Designing a minibinder for a bacterial microcompartment protein

A binder at this site had to cover greasy side chains while also accommodating the polar and charged groups among them. Burying hydrocarbon is generally favorable, but burying a polar group costs it its water, and a partner has to make up the loss. The target was a bacterial microcompartment domain-containing protein from the Terrabacteria group, and the binder was a helical minibinder of 68 residues. Every structure and every verdict on binding here was computed, not measured.

Target sequence: MSDTNDKIRIVQETVAGKEITFAHVIGGPAPIIYQKLGLNPAIDYGAAAIGIMNMTPPESAVIAADIAVKSGDVYLGFADRFTGTVIITGELADVTSALTEIVNYFRDELGYVVCRITKR

Starting binder sequence: SLEEAIDKIAEEMDKLNIEELRKYFEEAIRFLKDNLGELDEEEEDLILFKILYAAKRVKELQEEEEDQ

The two are predicted to dock like this:
């Protein structure tokens, strides 16, 4: 598995599945997506960026959601402790900043293996 | 068309229970993760819709169960 993350190959310690596995920002989703989700196209049409993050163990999503809400600049669209997923919305810079804060906290304070935030 | 594909996806997901939706949701996220950089915007937007709609349906079904 050439794409296996380096933490798995370190011989002295194992990380007990503590990882942010995915972090992605969509700056400009097609407006039809918002329409079909039941958002008001006059207000929400094409404006909001979307951040999606997935992590393990899945209960970690609760901590990630708390960080996002306390940032105060994004809306929490979904948090699920069964799948480990958080979805946030807001301005592109705010979504990016909230995901960055979560990644930094999980890496620096909780000792998680983290991934790069990708953007479209 | 993108709208026709979206409508078909929503129709399919409306038939799923919470466990099926979570599985579908996890598969969609894995697909997006595994194919970043290889999808055009329309392809990525379809996967995004799958993820967002599944999340919406899970929330709706959870609220229905709590009300019962």
């Amino acid at each position: 598995m050439s794409d296996t993350n380096d933490k798995i190959r370190i011989v002295q310690e194992t990380v007990a599945g503590k990882e942010i596995t995915f972090a992605h920002v969509i700056g400009g989703p097609a407006p039809i997506i918002y329409q079909k989700l039941g958002l008001n196209p006059a207000i929400d049409y094409g404006a909001a960026a979307i951040g999606i993050m997935n992590m393990t163990p899945p209960e970690s999503a609760v901590i990630a959601a708390d960080i996002a809400v306390k940032s105060g600049d994004v809306y929490l669209g979904f948090a699920d402790r069964f799948t480990g997923t958080v979805i946030i919305t807001g301005e592109l810079a705010d979504v990016t900043s909230a995901l960055t804060e979560i990644v930094n906290y999980f890496r620096d304070e909780l000792g998680y293996v983290v991934c790069r935030i990708t953007k479209r | 068309s993108l709208e026709e594909a979206i409508d078909k996806i929503a129709e399919e997901m409306d038939k799923l229970n919470i466990e099926e939706l979570r599985k579908y949701f996890e598969e969609a996220i894995r697909f997006l993760k595994d194919n970043l950089g290889e999808l055009d915007e329309e392809e990525e937007d379809l996967i995004l819709f799958k993820i967002l709609y599944a999340a919406k349906r899970v929330k709706e079904l959870q609220e229905e169960e709590e009300d019962q």

In the starting model, the binder's first helix lay against target I32 and K36. Its second helix crossed a strand surface that included target F22, F78 and T85, and its third ran from target H24 and R120 past I33 and L37 to F78. Each mutant was made from the best design so far, the incumbent, and compared with it. Mutation positions always refer to the binder.

The first mutation was F to W at position 25, and predicted binding was reduced. In the second helix, F25 had rested against target F78, T83, T85 and I87. Tryptophan kept F78 and T83, reached D80 and hydrogen bonded to T85, but it lost I87. Nearby, binder I29 came away from target T85, and binder L36 from target F22. The larger ring probably disturbed more packing than its hydrogen bond repaid.

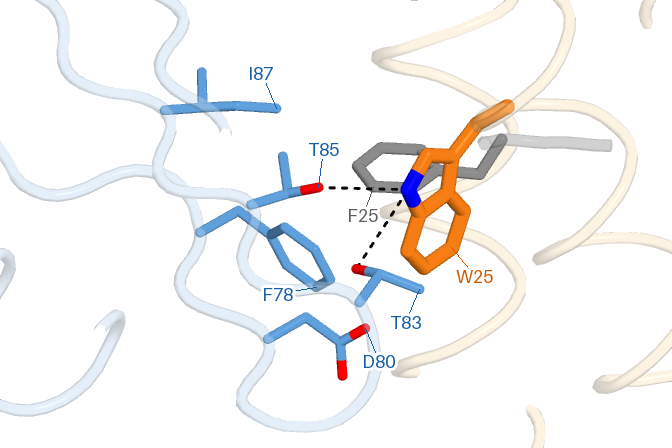
F to W at position 25 beside target F78, D80, T83, T85 and I87, with the old side chain gray, the new one orange and target residues blue. These views use one predicted model apiece and draw its polar contacts as dashes; only those that persist from model to model count as bonds in the text.

The mutant with L to Y at position 52 ranked worse. The leucine, in the third helix, had touched a hydrophobic cluster of target L37, I50 and I87. Tyrosine gave up I50 and extended toward L39, G77 and F78, while binder F25 lost target I87 and binder L48 lost target P29. Although it reached more of the target, the bulky ring may have crowded this part of the interface.

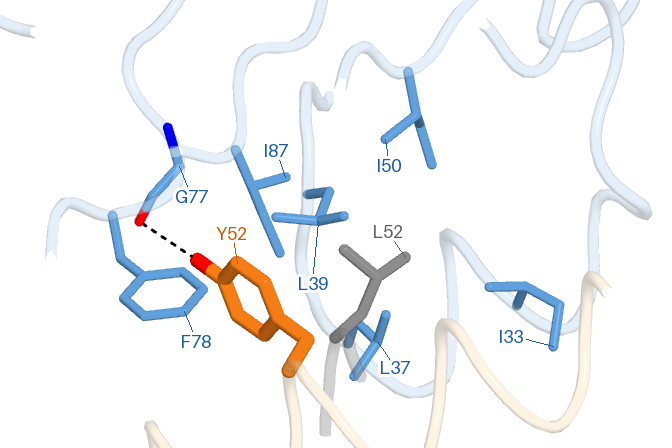
L to Y at position 52, shown with target I33, L37, L39, I50, G77, F78 and I87.

With K to R at position 33, predicted binding was unchanged. This second-helix lysine had lain against target F22 and donated a hydrogen bond to the backbone of target T21. Arginine kept the F22 contact without that bond, suggesting that another long, positive side chain could serve about as well.

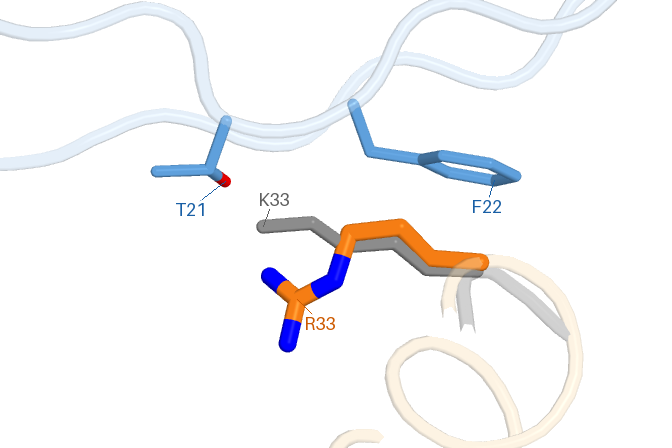
K to R at position 33, next to target T21 and F22.

Changing K to A at position 33 gave what was expected to be a weaker binder. Alanine also touched target F22 and lacked the bond to T21. Since arginine had lost that bond without penalty, length or charge was the likelier missing ingredient. Binder F25 and I29 also lost target I87 and T85, respectively, hinting at a looser second helix. The starting design remained the incumbent.

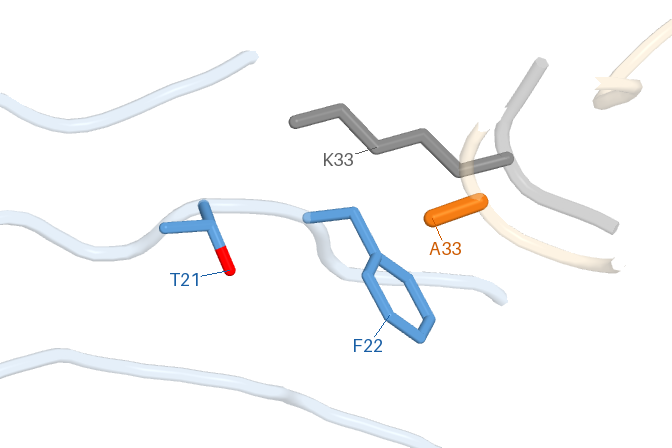
K to A at position 33, with target T21 and F22.

L to Y at position 48 ranked level with the incumbent. From the third helix, leucine had contacted the nonpolar target residues I26, P29 and I50. Tyrosine retained I26, met R120 and hydrogen bonded to H24, while binder L36 lost target F22 and H24. The new polar interaction may have roughly offset the lost hydrophobic contact.

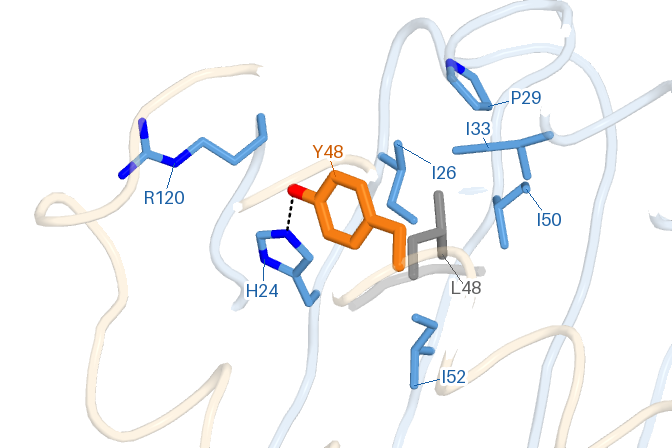
L to Y at position 48 among target H24, I26, P29, I33, I50, I52 and R120.

Predicted binding held steady after E to R at position 26. Both glutamate and arginine leaned from the second helix against target T83, and neither formed a hydrogen bond or salt bridge with the target. The sign of the charge seemed to matter little here.

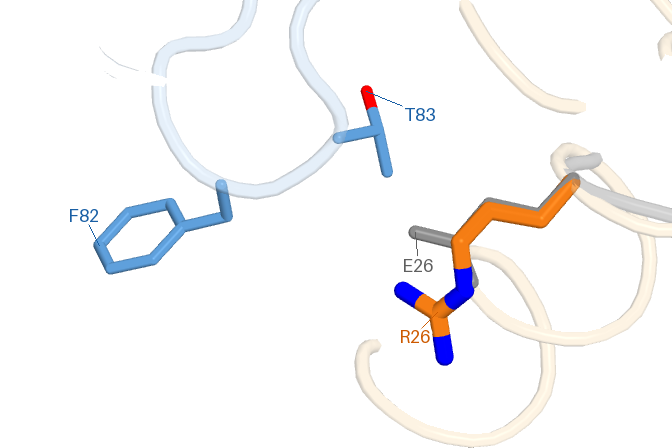
E to R at position 26, near target F82 and T83.

Next came L to A at position 52, which improved predicted binding. Alanine kept only target L37 from the leucine's cluster, releasing I50 and I87. Elsewhere, binder F25 gained target N54 and binder L32 gained target H24. Binder R22 exchanged its salt bridge with target D80 and its packing against F82 and T83 for a hydrogen bond to the F82 backbone. Taken with the tyrosine result, this suggested that a small side chain let the helices settle more comfortably against the target. The mutant became the incumbent.

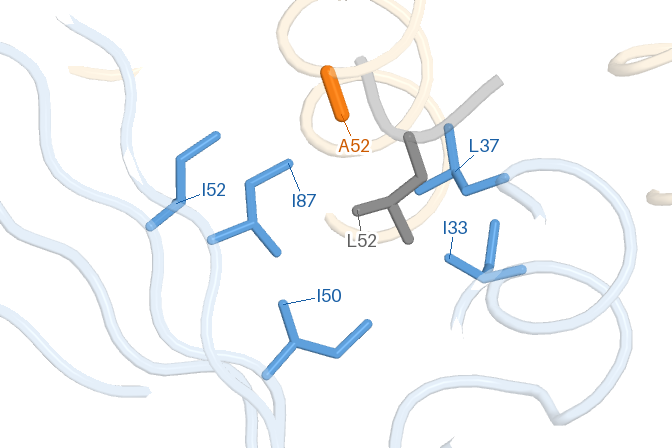
L to A at position 52, shown with target I33, L37, I50, I52 and I87.

On that background, Y to F at position 53 made no appreciable difference to the ranking. Either ring only grazed target L37 from the third helix, so the tyrosine hydroxyl apparently contributed little.

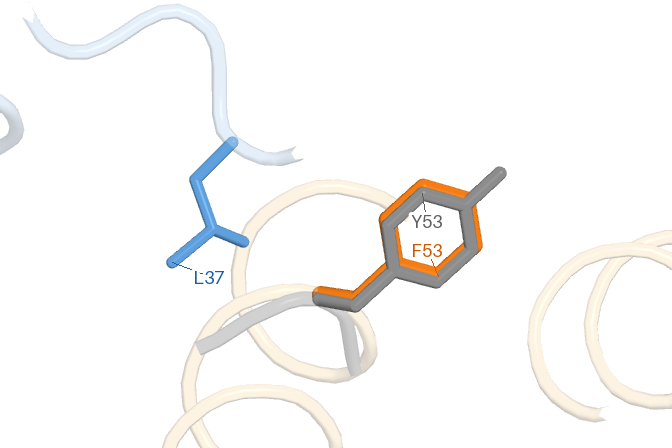
Y to F at position 53, beside target L37.

The mutant carrying E to R at position 3 was expected to be a far weaker binder. In the first helix, glutamate had touched target I32 and K36 and formed a salt bridge with the lysine. Arginine kept I32 but left K36, hydrogen bonding to target Q35 instead. More distant contacts also disappeared, including binder K33 with target F22 and binder D45 with target P29. Placing a positive charge near K36 plausibly introduced repulsion that unsettled the wider interface.

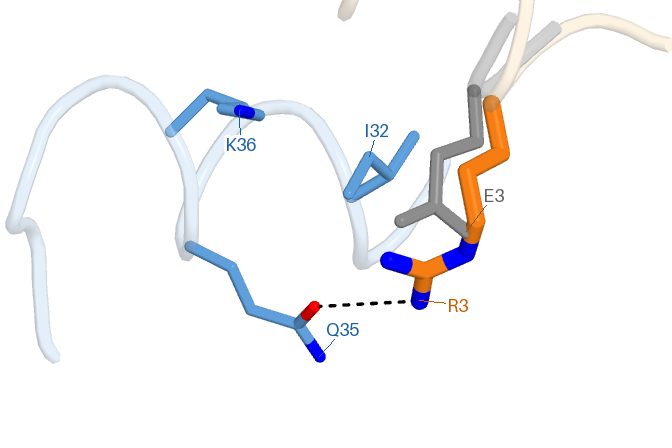
E to R at position 3, with target I32, Q35 and K36.

Shortening E to D at position 44 reduced predicted binding. In the incumbent, this third-helix glutamate hydrogen bonded to target H24 and lay against R120. Aspartate kept both interactions and even made a salt bridge with R120, so the local contacts did not explain the result. However, binder E3 lost its hold on target K36, and binder D45 lost target P29. The shorter side chain may have reached its partners at the cost of the fit elsewhere.

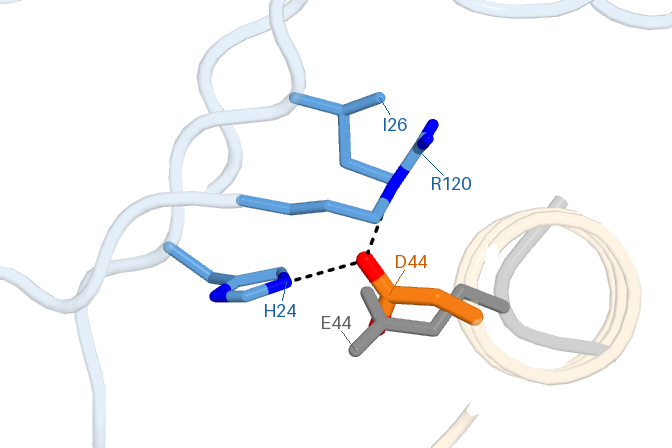
E to D at position 44, near target H24, I26 and R120.

E to Q at position 26 produced a design expected to be a stronger binder. With alanine at position 52, the glutamate had no persistent contact with the target. Glutamine touched target T83 and hydrogen bonded to N54 and T85. Binder R22 recovered its salt bridge with target D80 in place of the F82 backbone bond, although binder F25 and I29 lost target N54. A neutral amide can both donate and accept hydrogen bonds, which probably suited these uncharged polar partners better than glutamate or arginine did. This became the incumbent, now carrying A52 and Q26.

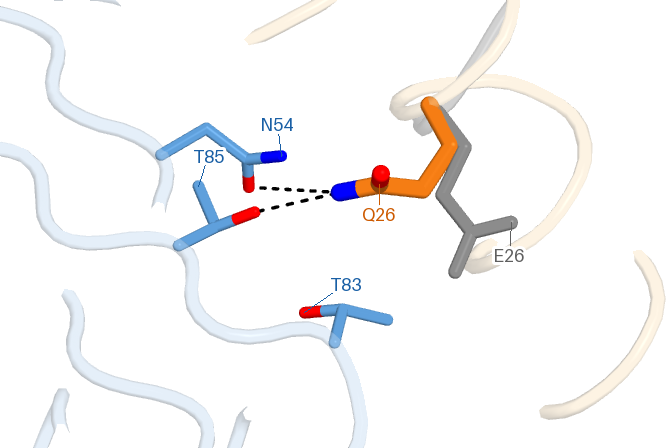
E to Q at position 26, with target N54, T83 and T85 and the old binder overlaid on the new pose.

The ranking stayed about the same with I to L at position 6. Both isomers reached from the first helix to target I32, I33 and K36, although binder E3 lost target I32 in the mutant. This patch appeared indifferent to where the side chain branched.

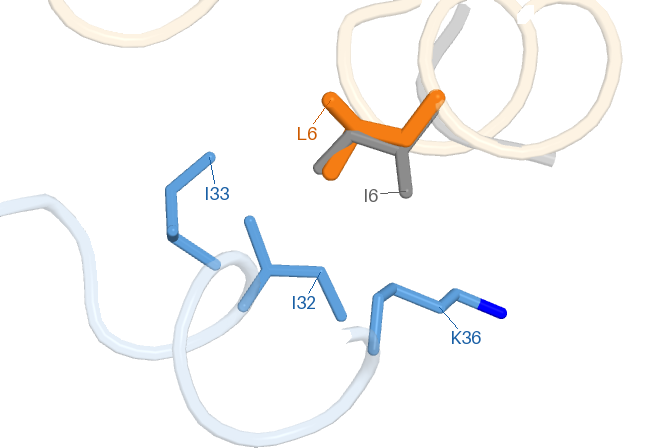
I to L at position 6, against target I32, I33 and K36.

F to M at position 25 left predicted binding unchanged. Methionine preserved the contacts with target F78 and T85 but dropped T83. Binder I29 gained target N54 and T85, and binder K59 hydrogen bonded to the backbone of target G77. An aromatic ring thus seemed dispensable, with a flexible hydrophobic chain fitting where the larger tryptophan had been costly.

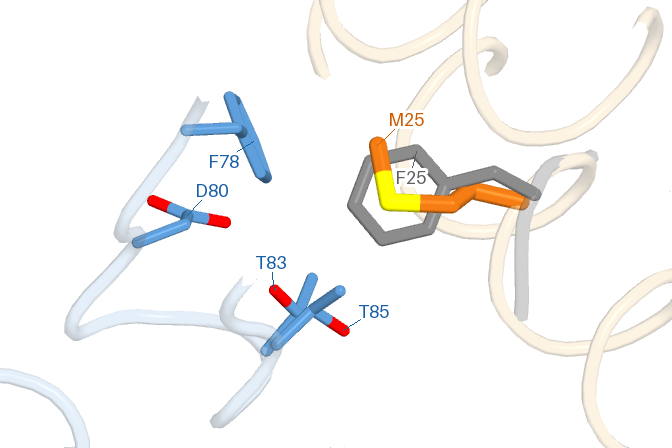
F to M at position 25, shown with target F78, D80, T83 and T85.

For D to S at position 40, the prediction was neither better nor worse. The residue sat in a binder loop and made no lasting target contact in either form, which probably explained why removing its charge had so little effect.

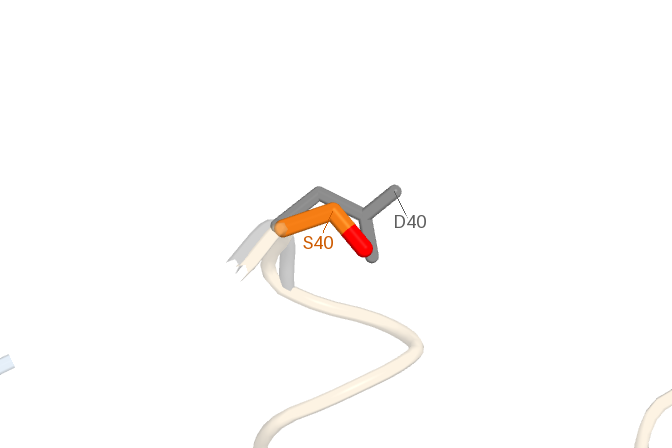
D to S at position 40, with no target residue near enough to be drawn.

V to I at position 58 ranked worse than the incumbent. Valine in the third helix had touched target F78, whereas isoleucine met T83 instead. Binder R22 lost its salt bridge with target D80 and its packing against F82 and T83, bonding instead to the F82 backbone. The extra carbon may have shifted the binder, though the R22 change alone was no explanation, since it had also accompanied the gain from alanine at position 52.

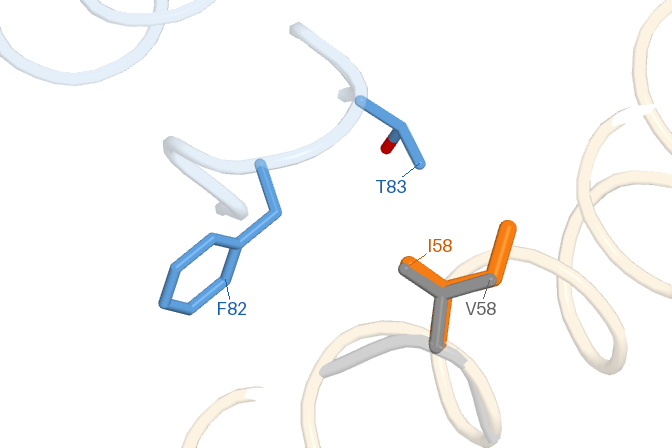
V to I at position 58, with target F82 and T83 and the old binder overlaid on the new pose.

After E to A at position 3, predicted binding was essentially unchanged. Alanine only brushed target I32 and gave up the salt bridge with K36. That bridge was therefore dispensable in this incumbent, and the large penalty for arginine more likely came from its positive charge or bulk than from the loss of glutamate.

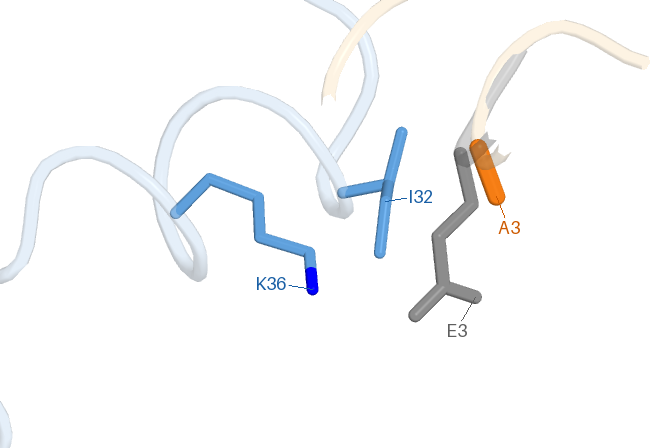
E to A at position 3, near target I32 and K36.

The best design overall combined L to A at position 52 with E to Q at position 26. It ranked far better than the starting design, and its interface was predicted with confidence.

Final binder sequence: SLEEAIDKIAEEMDKLNIEELRKYFQEAIRFLKDNLGELDEEEEDLILFKIAYAAKRVKELQEEEEDQ

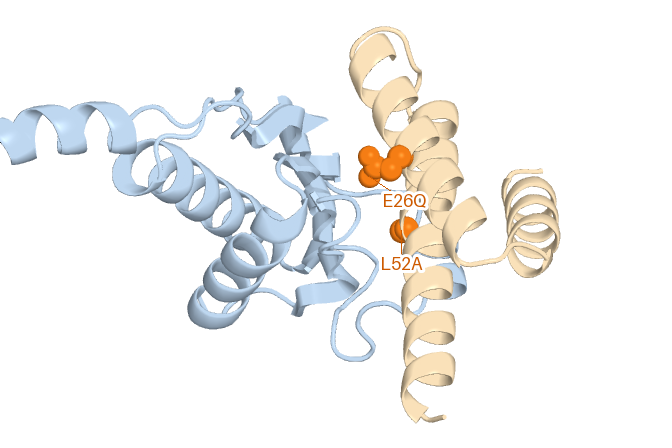
The whole final complex, with the target pale blue, the binder pale orange and the side chains that differ from the start as orange spheres.

The predictions favored hydrophobic coverage with restrained side-chain size. At binder position 52, facing target L37, alanine was preferred to leucine, and leucine to tyrosine. Around target F78, they favored phenylalanine or methionine over tryptophan at position 25, and valine over isoleucine at position 58. Leucine or tyrosine served at position 48, and isoleucine or leucine at position 6. Binder I29, L32 and F49 also supplied hydrophobic contact, while D7, R22 and D45 paired with target K36, D80 and R120, respectively, but none of these binder positions was varied.

Among the polar positions, the predictions favored glutamine at 26 to hydrogen bond with target N54 and T85, a long positive side chain at 33 beside target F22, and the full reach of glutamate at 44 toward target H24 and R120. Positions 40 and 53 tolerated the mutations tried. Above all, the predictions argued against arginine at position 3 near target K36, and against adding bulk at positions 25, 52 and 58.